Researcher: The target is a DUF4426 domain-containing protein from Aeromonas.

Target sequence: MRAWLGALLGMMLALPSQAEQVKEVGPWNVHYSAFASSFLTPEVATQYQVERSRYNGVINIAVQDKQGVSQTVGIVGEARNLTGTVRTLTFREVKEGKAIYYLAELPYRNEDTYRISLTLMGNGKQWPLEFQHTFYVE

Starting binder: SVEEEIRSIVEIGREAARKRREGKGDEAEKLLKELWDETKEFAKNNDIDYYEVHFFFLILVHQ

The two are predicted to dock like this:
Amino acid sequence: MRAWLGALLGMMLALPSQAEQVKEVGPWNVHYSAFASSFLTPEVATQYQVERSRYNGVINIAVQDKQGVSQTVGIVGEARNLTGTVRTLTFREVKEGKAIYYLAELPYRNEDTYRISLTLMGNGKQWPLEFQHTFYVE
Amino acid sequence: SVEEEIRSIVEIGREAARKRREGKGDEAEKLLKELWDETKEFAKNNDIDYYEVHFFFLILVHQ
């Protein structure tokens, strides 16, 4: 039972996905997403110390090796919107079973488009990862 | 099948995200509650930790 729980992230490779939501980064496949914190239940948001708000976003990063096994990495980065606001992203590690996620909060206004620029670190090496996301306030 | 269940739940969440982008917050909220309910049932029926399943679906929804 618990063995196949770790395989749930591996199933991400079998489902239809957007090409911009997973990138091969050195020895890793990196799954990235951004969403409004209101997609979290109040219980989950409390558990991971995320402020649930229609003005607060979450950046979620999951790093796997080529066999789909979650990896521990260092992550630093920033988000820049179209008006020039720059916000430093502070990631915290969340382990659930064999899954490892990295979460950072990102305040936003309606229709804010952020360019997210990350540096992933492991095994004495660094790799860049960049993507964009637009947030909406209902 | 489990795969079919996963696809069905993911589609609920993706529809909620589409409604949010369309400015249809009321519809998005209804779909979000469906996503949470289905996620809880999936975790229960498969004896999987709810918090792990919740994040699993949010990653898939926003891919």

Modeller: All structures here, and all judgments of whether binding rises, falls or holds, are computed rather than measured.

Researcher: What do the binder mutations E3->R and I59->Q do?

Modeller: Computed binding stays about level, so the starting design remains the reference, the best so far. In helix 1, E3 only grazes target A14, whereas R3 lies against M11. In helix 3, position 59 trades contact with target Y101 for contact with H31 and a hydrogen bond to N60. Gains and losses may cancel.

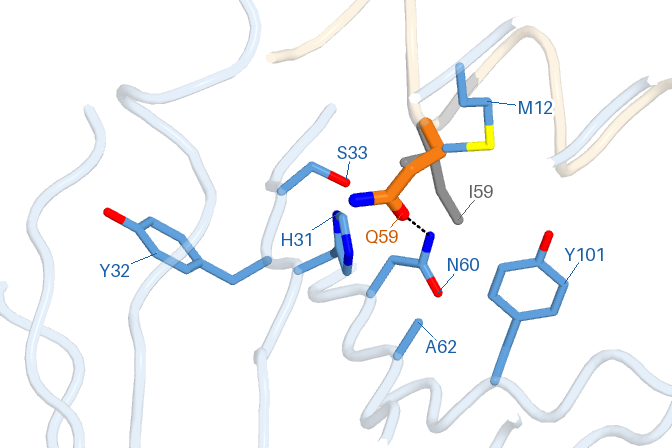
I59->Q, with the old side chain gray, the new one orange and target residues, including H31, N60 and Y101, blue. The close-ups each come from a single predicted structure, whose polar contacts are dashed; only those that persist from model to model count as bonds in the text.

Researcher: What about L58->I, in helix 3?

Modeller: This variant is predicted to bind more tightly and becomes the reference. Leucine touches target F35 and F39, and isoleucine keeps both while adding L40. Branching nearer the backbone may suit this hydrophobic patch, although binder F55 loses contact with target L40 and V44.

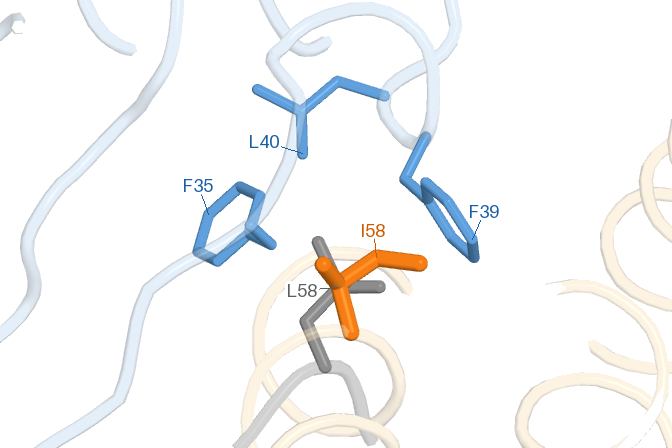
L58->I beside target F35, F39 and L40.

Researcher: And I48->V with Y51->E?

Modeller: The modelled interface improves, and both mutations carry forward. Loop position 48 still rests on target W4. In helix 3, E51 keeps the tyrosine's contacts with target V44 and Q47 but not E43. These contacts don't explain the gain, and neither mutation can be credited alone.

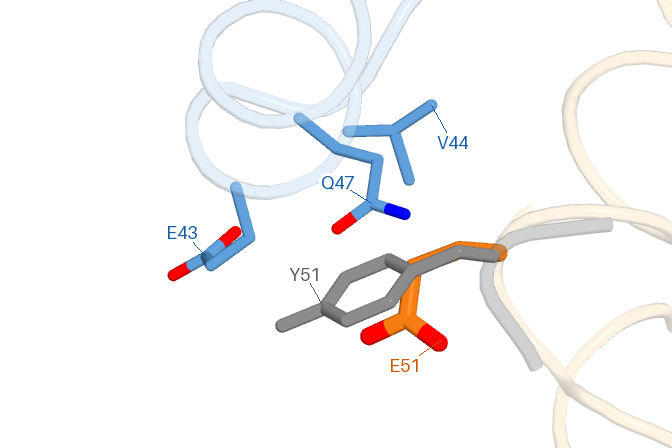
Y51->E with target E43, V44 and Q47.

Researcher: How does N46->Y with F55->L fare?

Modeller: Predicted binding is essentially unchanged, and the reference stands. In helix 2, Y46 settles against target W4, which asparagine hardly reaches. In helix 3, the smaller L55 keeps target Y48 and Y101 but gives up F35, L40 and L103. One change may offset the other.

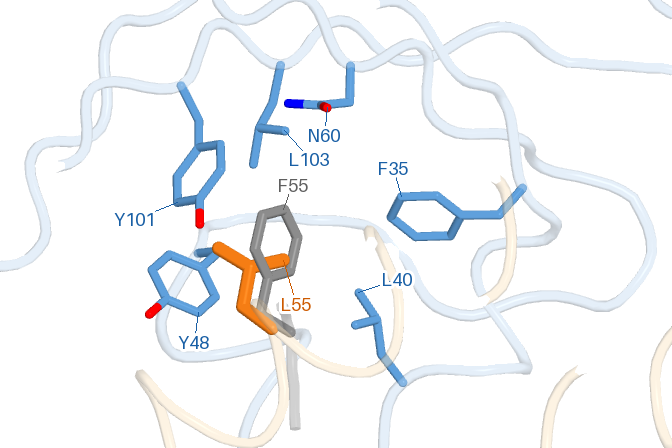
F55->L among target F35, L40, Y48, Y101 and L103.

Researcher: What happens with H54->Y, in helix 3?

Modeller: Computed binding goes down sharply, so the reference keeps histidine. Both rings touch target L40 and V44 and hydrogen-bond to the T41 backbone, so local contacts don't explain the drop. Elsewhere, binder A17 and R20 lose target F39, and R20 also loses Y136. Perhaps the larger ring fits these surroundings only by disturbing helix 1.

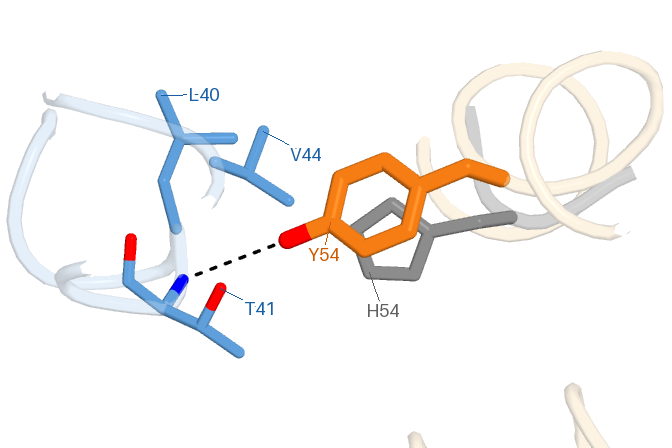
H54->Y near target L40, T41 and V44, with the old binder overlaid on the new pose.

Researcher: What does N46->W do?

Modeller: It is computed to be unfavorable and is dropped. Tryptophan lies against target W4, where asparagine only brushes R2 and W4, but binder A17 loses target F39. An added aromatic contact need not help the interface as a whole.

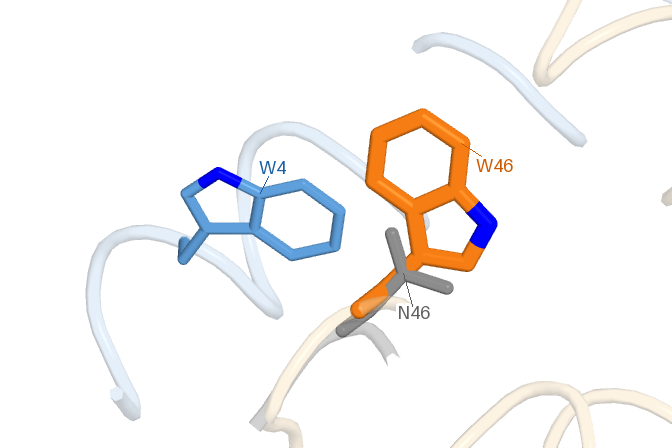
N46->W next to target W4.

Researcher: And the trial pairing I6->T with H54->W?

Modeller: The modelled interaction gets far weaker, and neither is kept. In the reference, I6 in helix 1 touches target M11, while H54 meets L40, T41 and V44. The variant cannot be placed reliably, so its contacts are unknown. Tryptophan's bulk or threonine's smaller hydrophobic surface could be responsible.

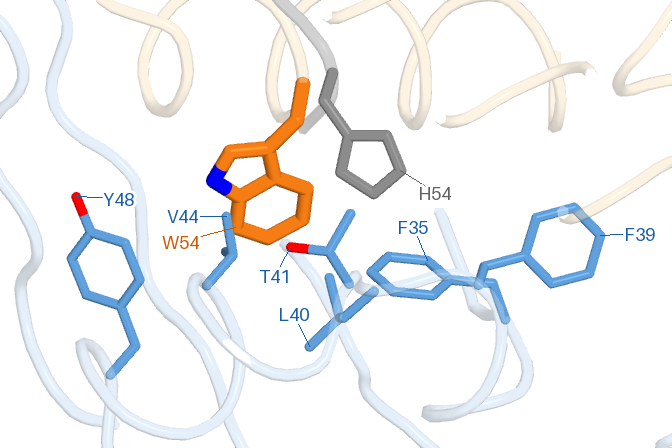
H54->W with target F39, L40, T41 and V44.

Researcher: What about E3->G with H54->I?

Modeller: That pair is predicted to bind much more weakly, so the reference holds. I54 retains target V44 but loses L40 and the hydrogen bond to T41, which its side chain cannot form. G3 loses most of the glutamate's contact with target M11, and glycine tends to destabilize helices. Either could contribute.

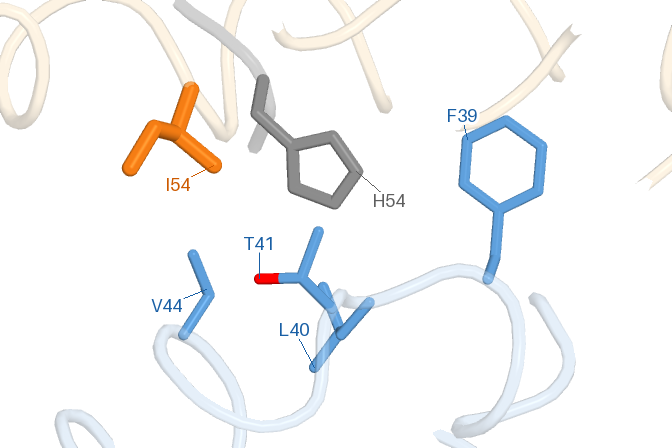
H54->I beside target F39, L40, T41 and V44.

Researcher: How about H54->M with I58->L?

Modeller: The modelled interface deteriorates badly, and both are discarded. M54 touches target T41 and V44 but lacks histidine's backbone hydrogen bond and L40 contact. L58 meets the same target residues as isoleucine here. The missing bond is a plausible cause, though the effects aren't separated.

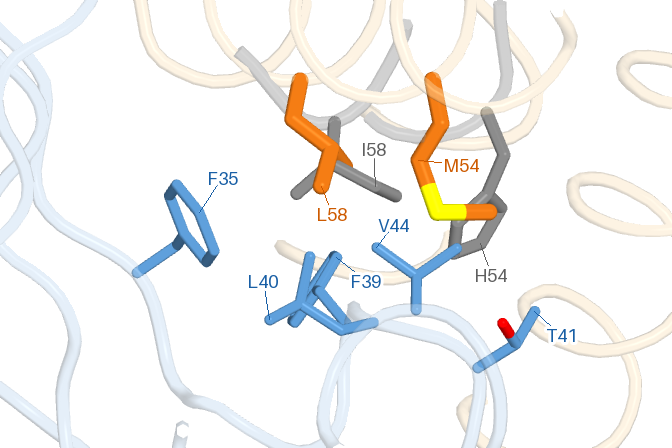
H54->M and I58->L with target F35, F39, L40, T41 and V44.

Researcher: What comes of W36->E with E51->Y?

Modeller: Computed binding falls steeply, leaving the reference in place. W36, in helix 2, touches target F39, L40 and T41 and hydrogen-bonds to the F39 backbone. Glutamate keeps only T41 and sits near the like-charged target E43. Y51 regains contact with E43. Losing tryptophan's bond and packing probably hurts, but the tyrosine may too.

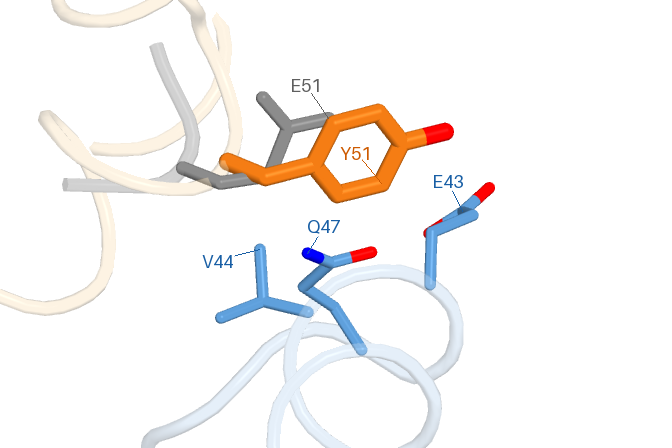
E51->Y near target E43, V44 and Q47.

Researcher: And I6->Y with R7->I, both in helix 1?

Modeller: The modelled interaction gets weaker, so neither carries forward. Y6 adds target L8 to the existing M11 contact, and I7 touches L15 as arginine does. The contacts offer no clear reason for the decline.

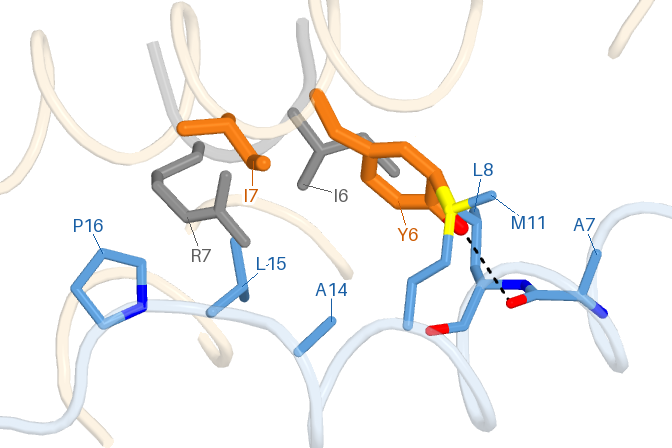
I6->Y and R7->I alongside target L8, M11 and L15.

Researcher: What does L32->Q do in helix 2?

Modeller: It is predicted to bind more weakly and is set aside. Glutamine keeps leucine's contact with target F39 and adds a hydrogen bond to the S38 backbone. However, binder R20 loses its own bond to S38, and binder contacts with F39 move from A17 and R20 to A16 and L35. The new bond may come at the expense of a better arrangement.

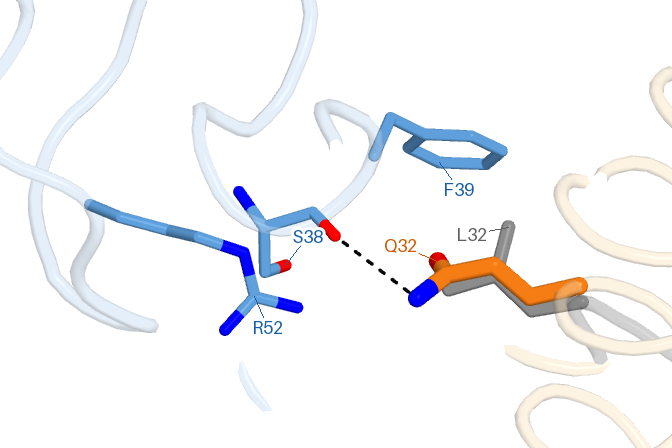
L32->Q with target S38, F39 and R52.

Researcher: What about W36->E with H54->Y?

Modeller: Computed binding goes up, and this pair becomes the reference. E36 again gives up the hydrogen bond to the target F39 backbone and sits near E43. Now, though, Y54 bonds to that backbone instead of T41's, while touching target L40, T41 and V44. Since H54->Y alone is strongly unfavorable in the predictions, removing tryptophan probably makes room for tyrosine to take over its role.

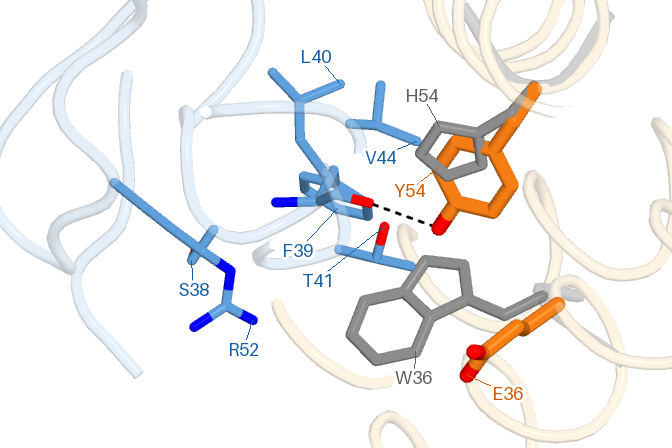
W36->E and H54->Y around target F39, L40, T41 and V44.

Researcher: How does I58->L fare on its own?

Modeller: It is computed to be highly unfavorable, so isoleucine stays. Leucine keeps target F35 and F39 but loses L40, while binder R20 and R21 lose target F39 and Y136, respectively. Leucine does reach L40 when paired with M54, so overall shape may matter more than that single contact.

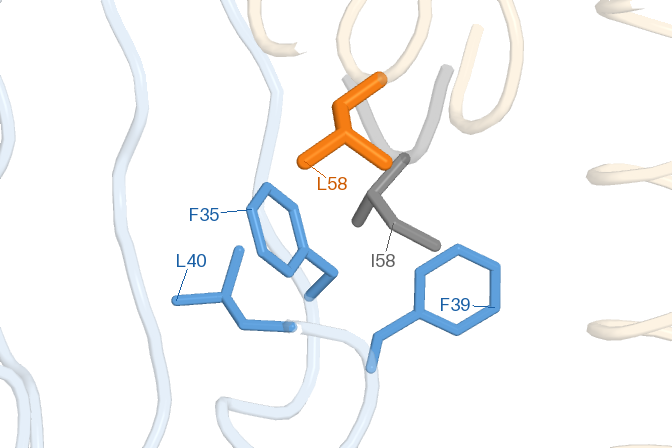
I58->L against target F35, F39 and L40.

Researcher: And R7->L with D47->E?

Modeller: The modelled interaction is about as strong as before, and the reference is unchanged. Position 7 switches from target P16 to L15, a reasonable partner for leucine. Loop position 47 only skims target M1 with either acidic side chain, suggesting a peripheral role.

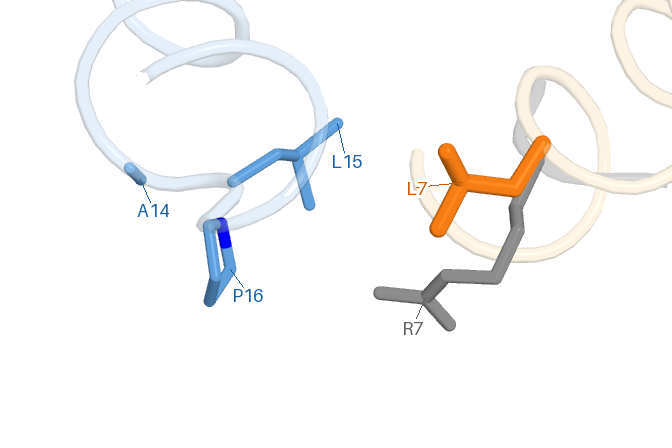
R7->L near target A14, L15 and P16.

Researcher: What happens with R14->M, in helix 1?

Modeller: Computed binding drops a long way, and arginine is retained. Neither side chain has a stable target contact, yet the binder shifts. Its V2 and I6 gain target A7, while its R20, R21 and E51 lose target F39, Y136 and V44, respectively. The effect seems indirect, and its cause is unclear.

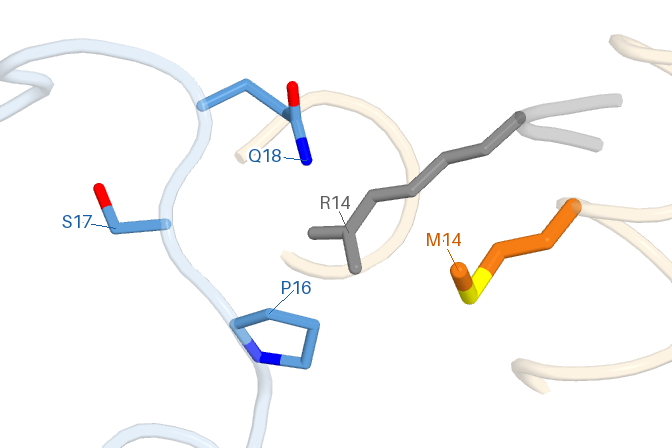
R14->M with target P16, S17 and Q18.

Researcher: What about F55->K?

Modeller: The modelled interface deteriorates severely, so phenylalanine stays. F55 nestles among target F35, L40, V44, Y48, Y101 and L103. Lysine keeps V44 and Y48, hydrogen-bonds to Q47 and forms a salt bridge with E96. Those polar links apparently cannot replace the ring's hydrophobic packing.

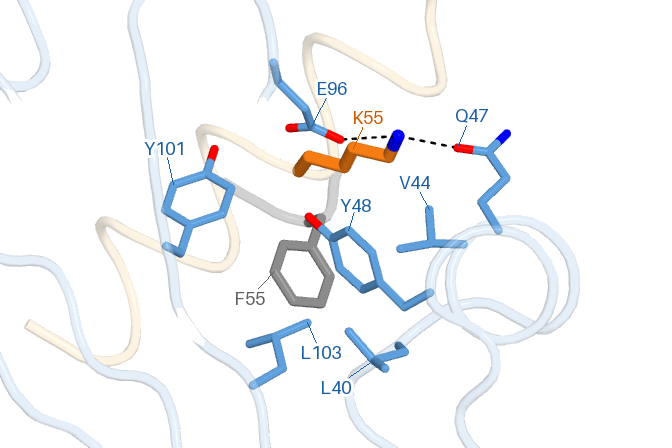
F55->K among target V44, Q47, Y48, E96 and Y101.

Researcher: How does I59->T turn out?

Modeller: This variant is predicted to bind far more weakly and is not kept. Isoleucine rests against target N60 and Y101, whereas the shorter threonine scarcely reaches N60. Since the longer glutamine is tolerated alongside E3->R, reach may matter more here than polarity.

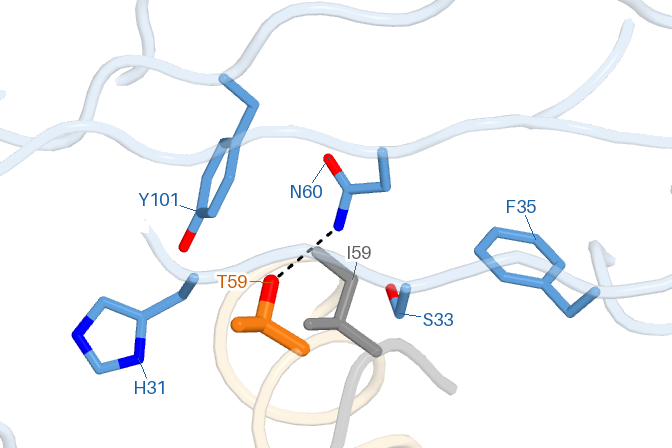
I59->T beside target H31, F35, N60 and Y101.

Researcher: And I12->L with Y54->R?

Modeller: The modelled interaction gets much weaker, and the reference stands. I12, in helix 1, has no lasting target contact, while Y54 supplies the bond to the target F39 backbone. No dependable pose emerges for the variant. Replacing the ring with a flexible, charged chain is the likelier cause, but this trial doesn't isolate it.

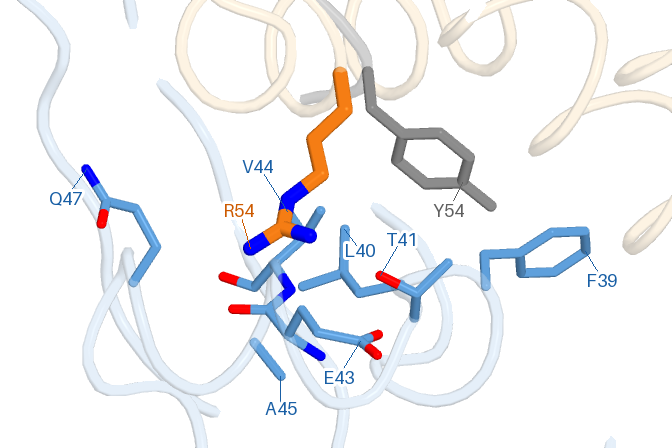
Y54->R near target F39, L40, T41 and V44, with the variant overlaid on the earlier design's pose.

Researcher: Which design is best overall?

Modeller: The one carrying W36->E, I48->V, Y51->E, H54->Y and L58->I. It is predicted to bind far more tightly than the start, with a confidently modelled interface.

Its sequence: SVEEEIRSIVEIGREAARKRREGKGDEAEKLLKELEDETKEFAKNNDVDYEEVYFFFIILVHQ

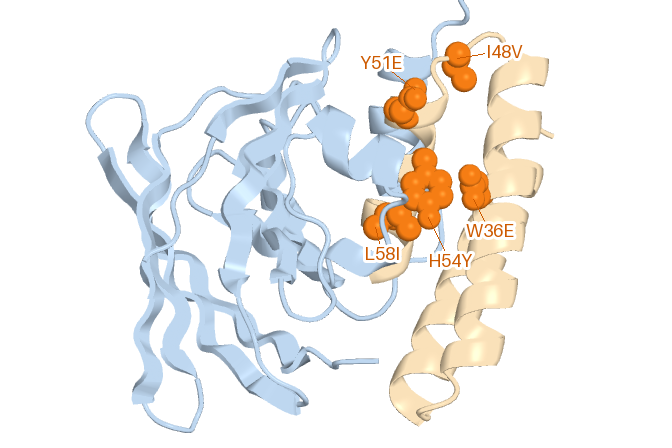
The final complex, with the target pale blue, the binder pale orange and side chains that differ from the start as orange spheres.

Researcher: So what does this target want from a binder?

Modeller: The predictions favor close hydrophobic packing from helix 3. That means phenylalanine at binder position 55 against target Y48, Y101 and L103, isoleucine at 58 against F35, F39 and L40, and a side chain at 59 long enough to reach N60. They also favor a ring that hydrogen-bonds to the target F39 backbone: binder W36 with H54 or, better, Y54 with E36. Those positions are best chosen together.

Around this core, the favored design holds target F39 with binder L32 and S38 with binder R20. It includes V48 and E51, supported only as a pair, and retains R14 despite its lack of steady contact.

The predictions argue against lysine at 55, leucine at 58, threonine at 59, glutamine at 32 and tyrosine at 54 while W36 remains. Isoleucine, methionine, tryptophan and arginine at 54 also fare poorly, though each comes with another mutation. Extra aromatic bulk at 6 or 46 brings no computed gain, and new polar bonds are best avoided where they cost packing in the core.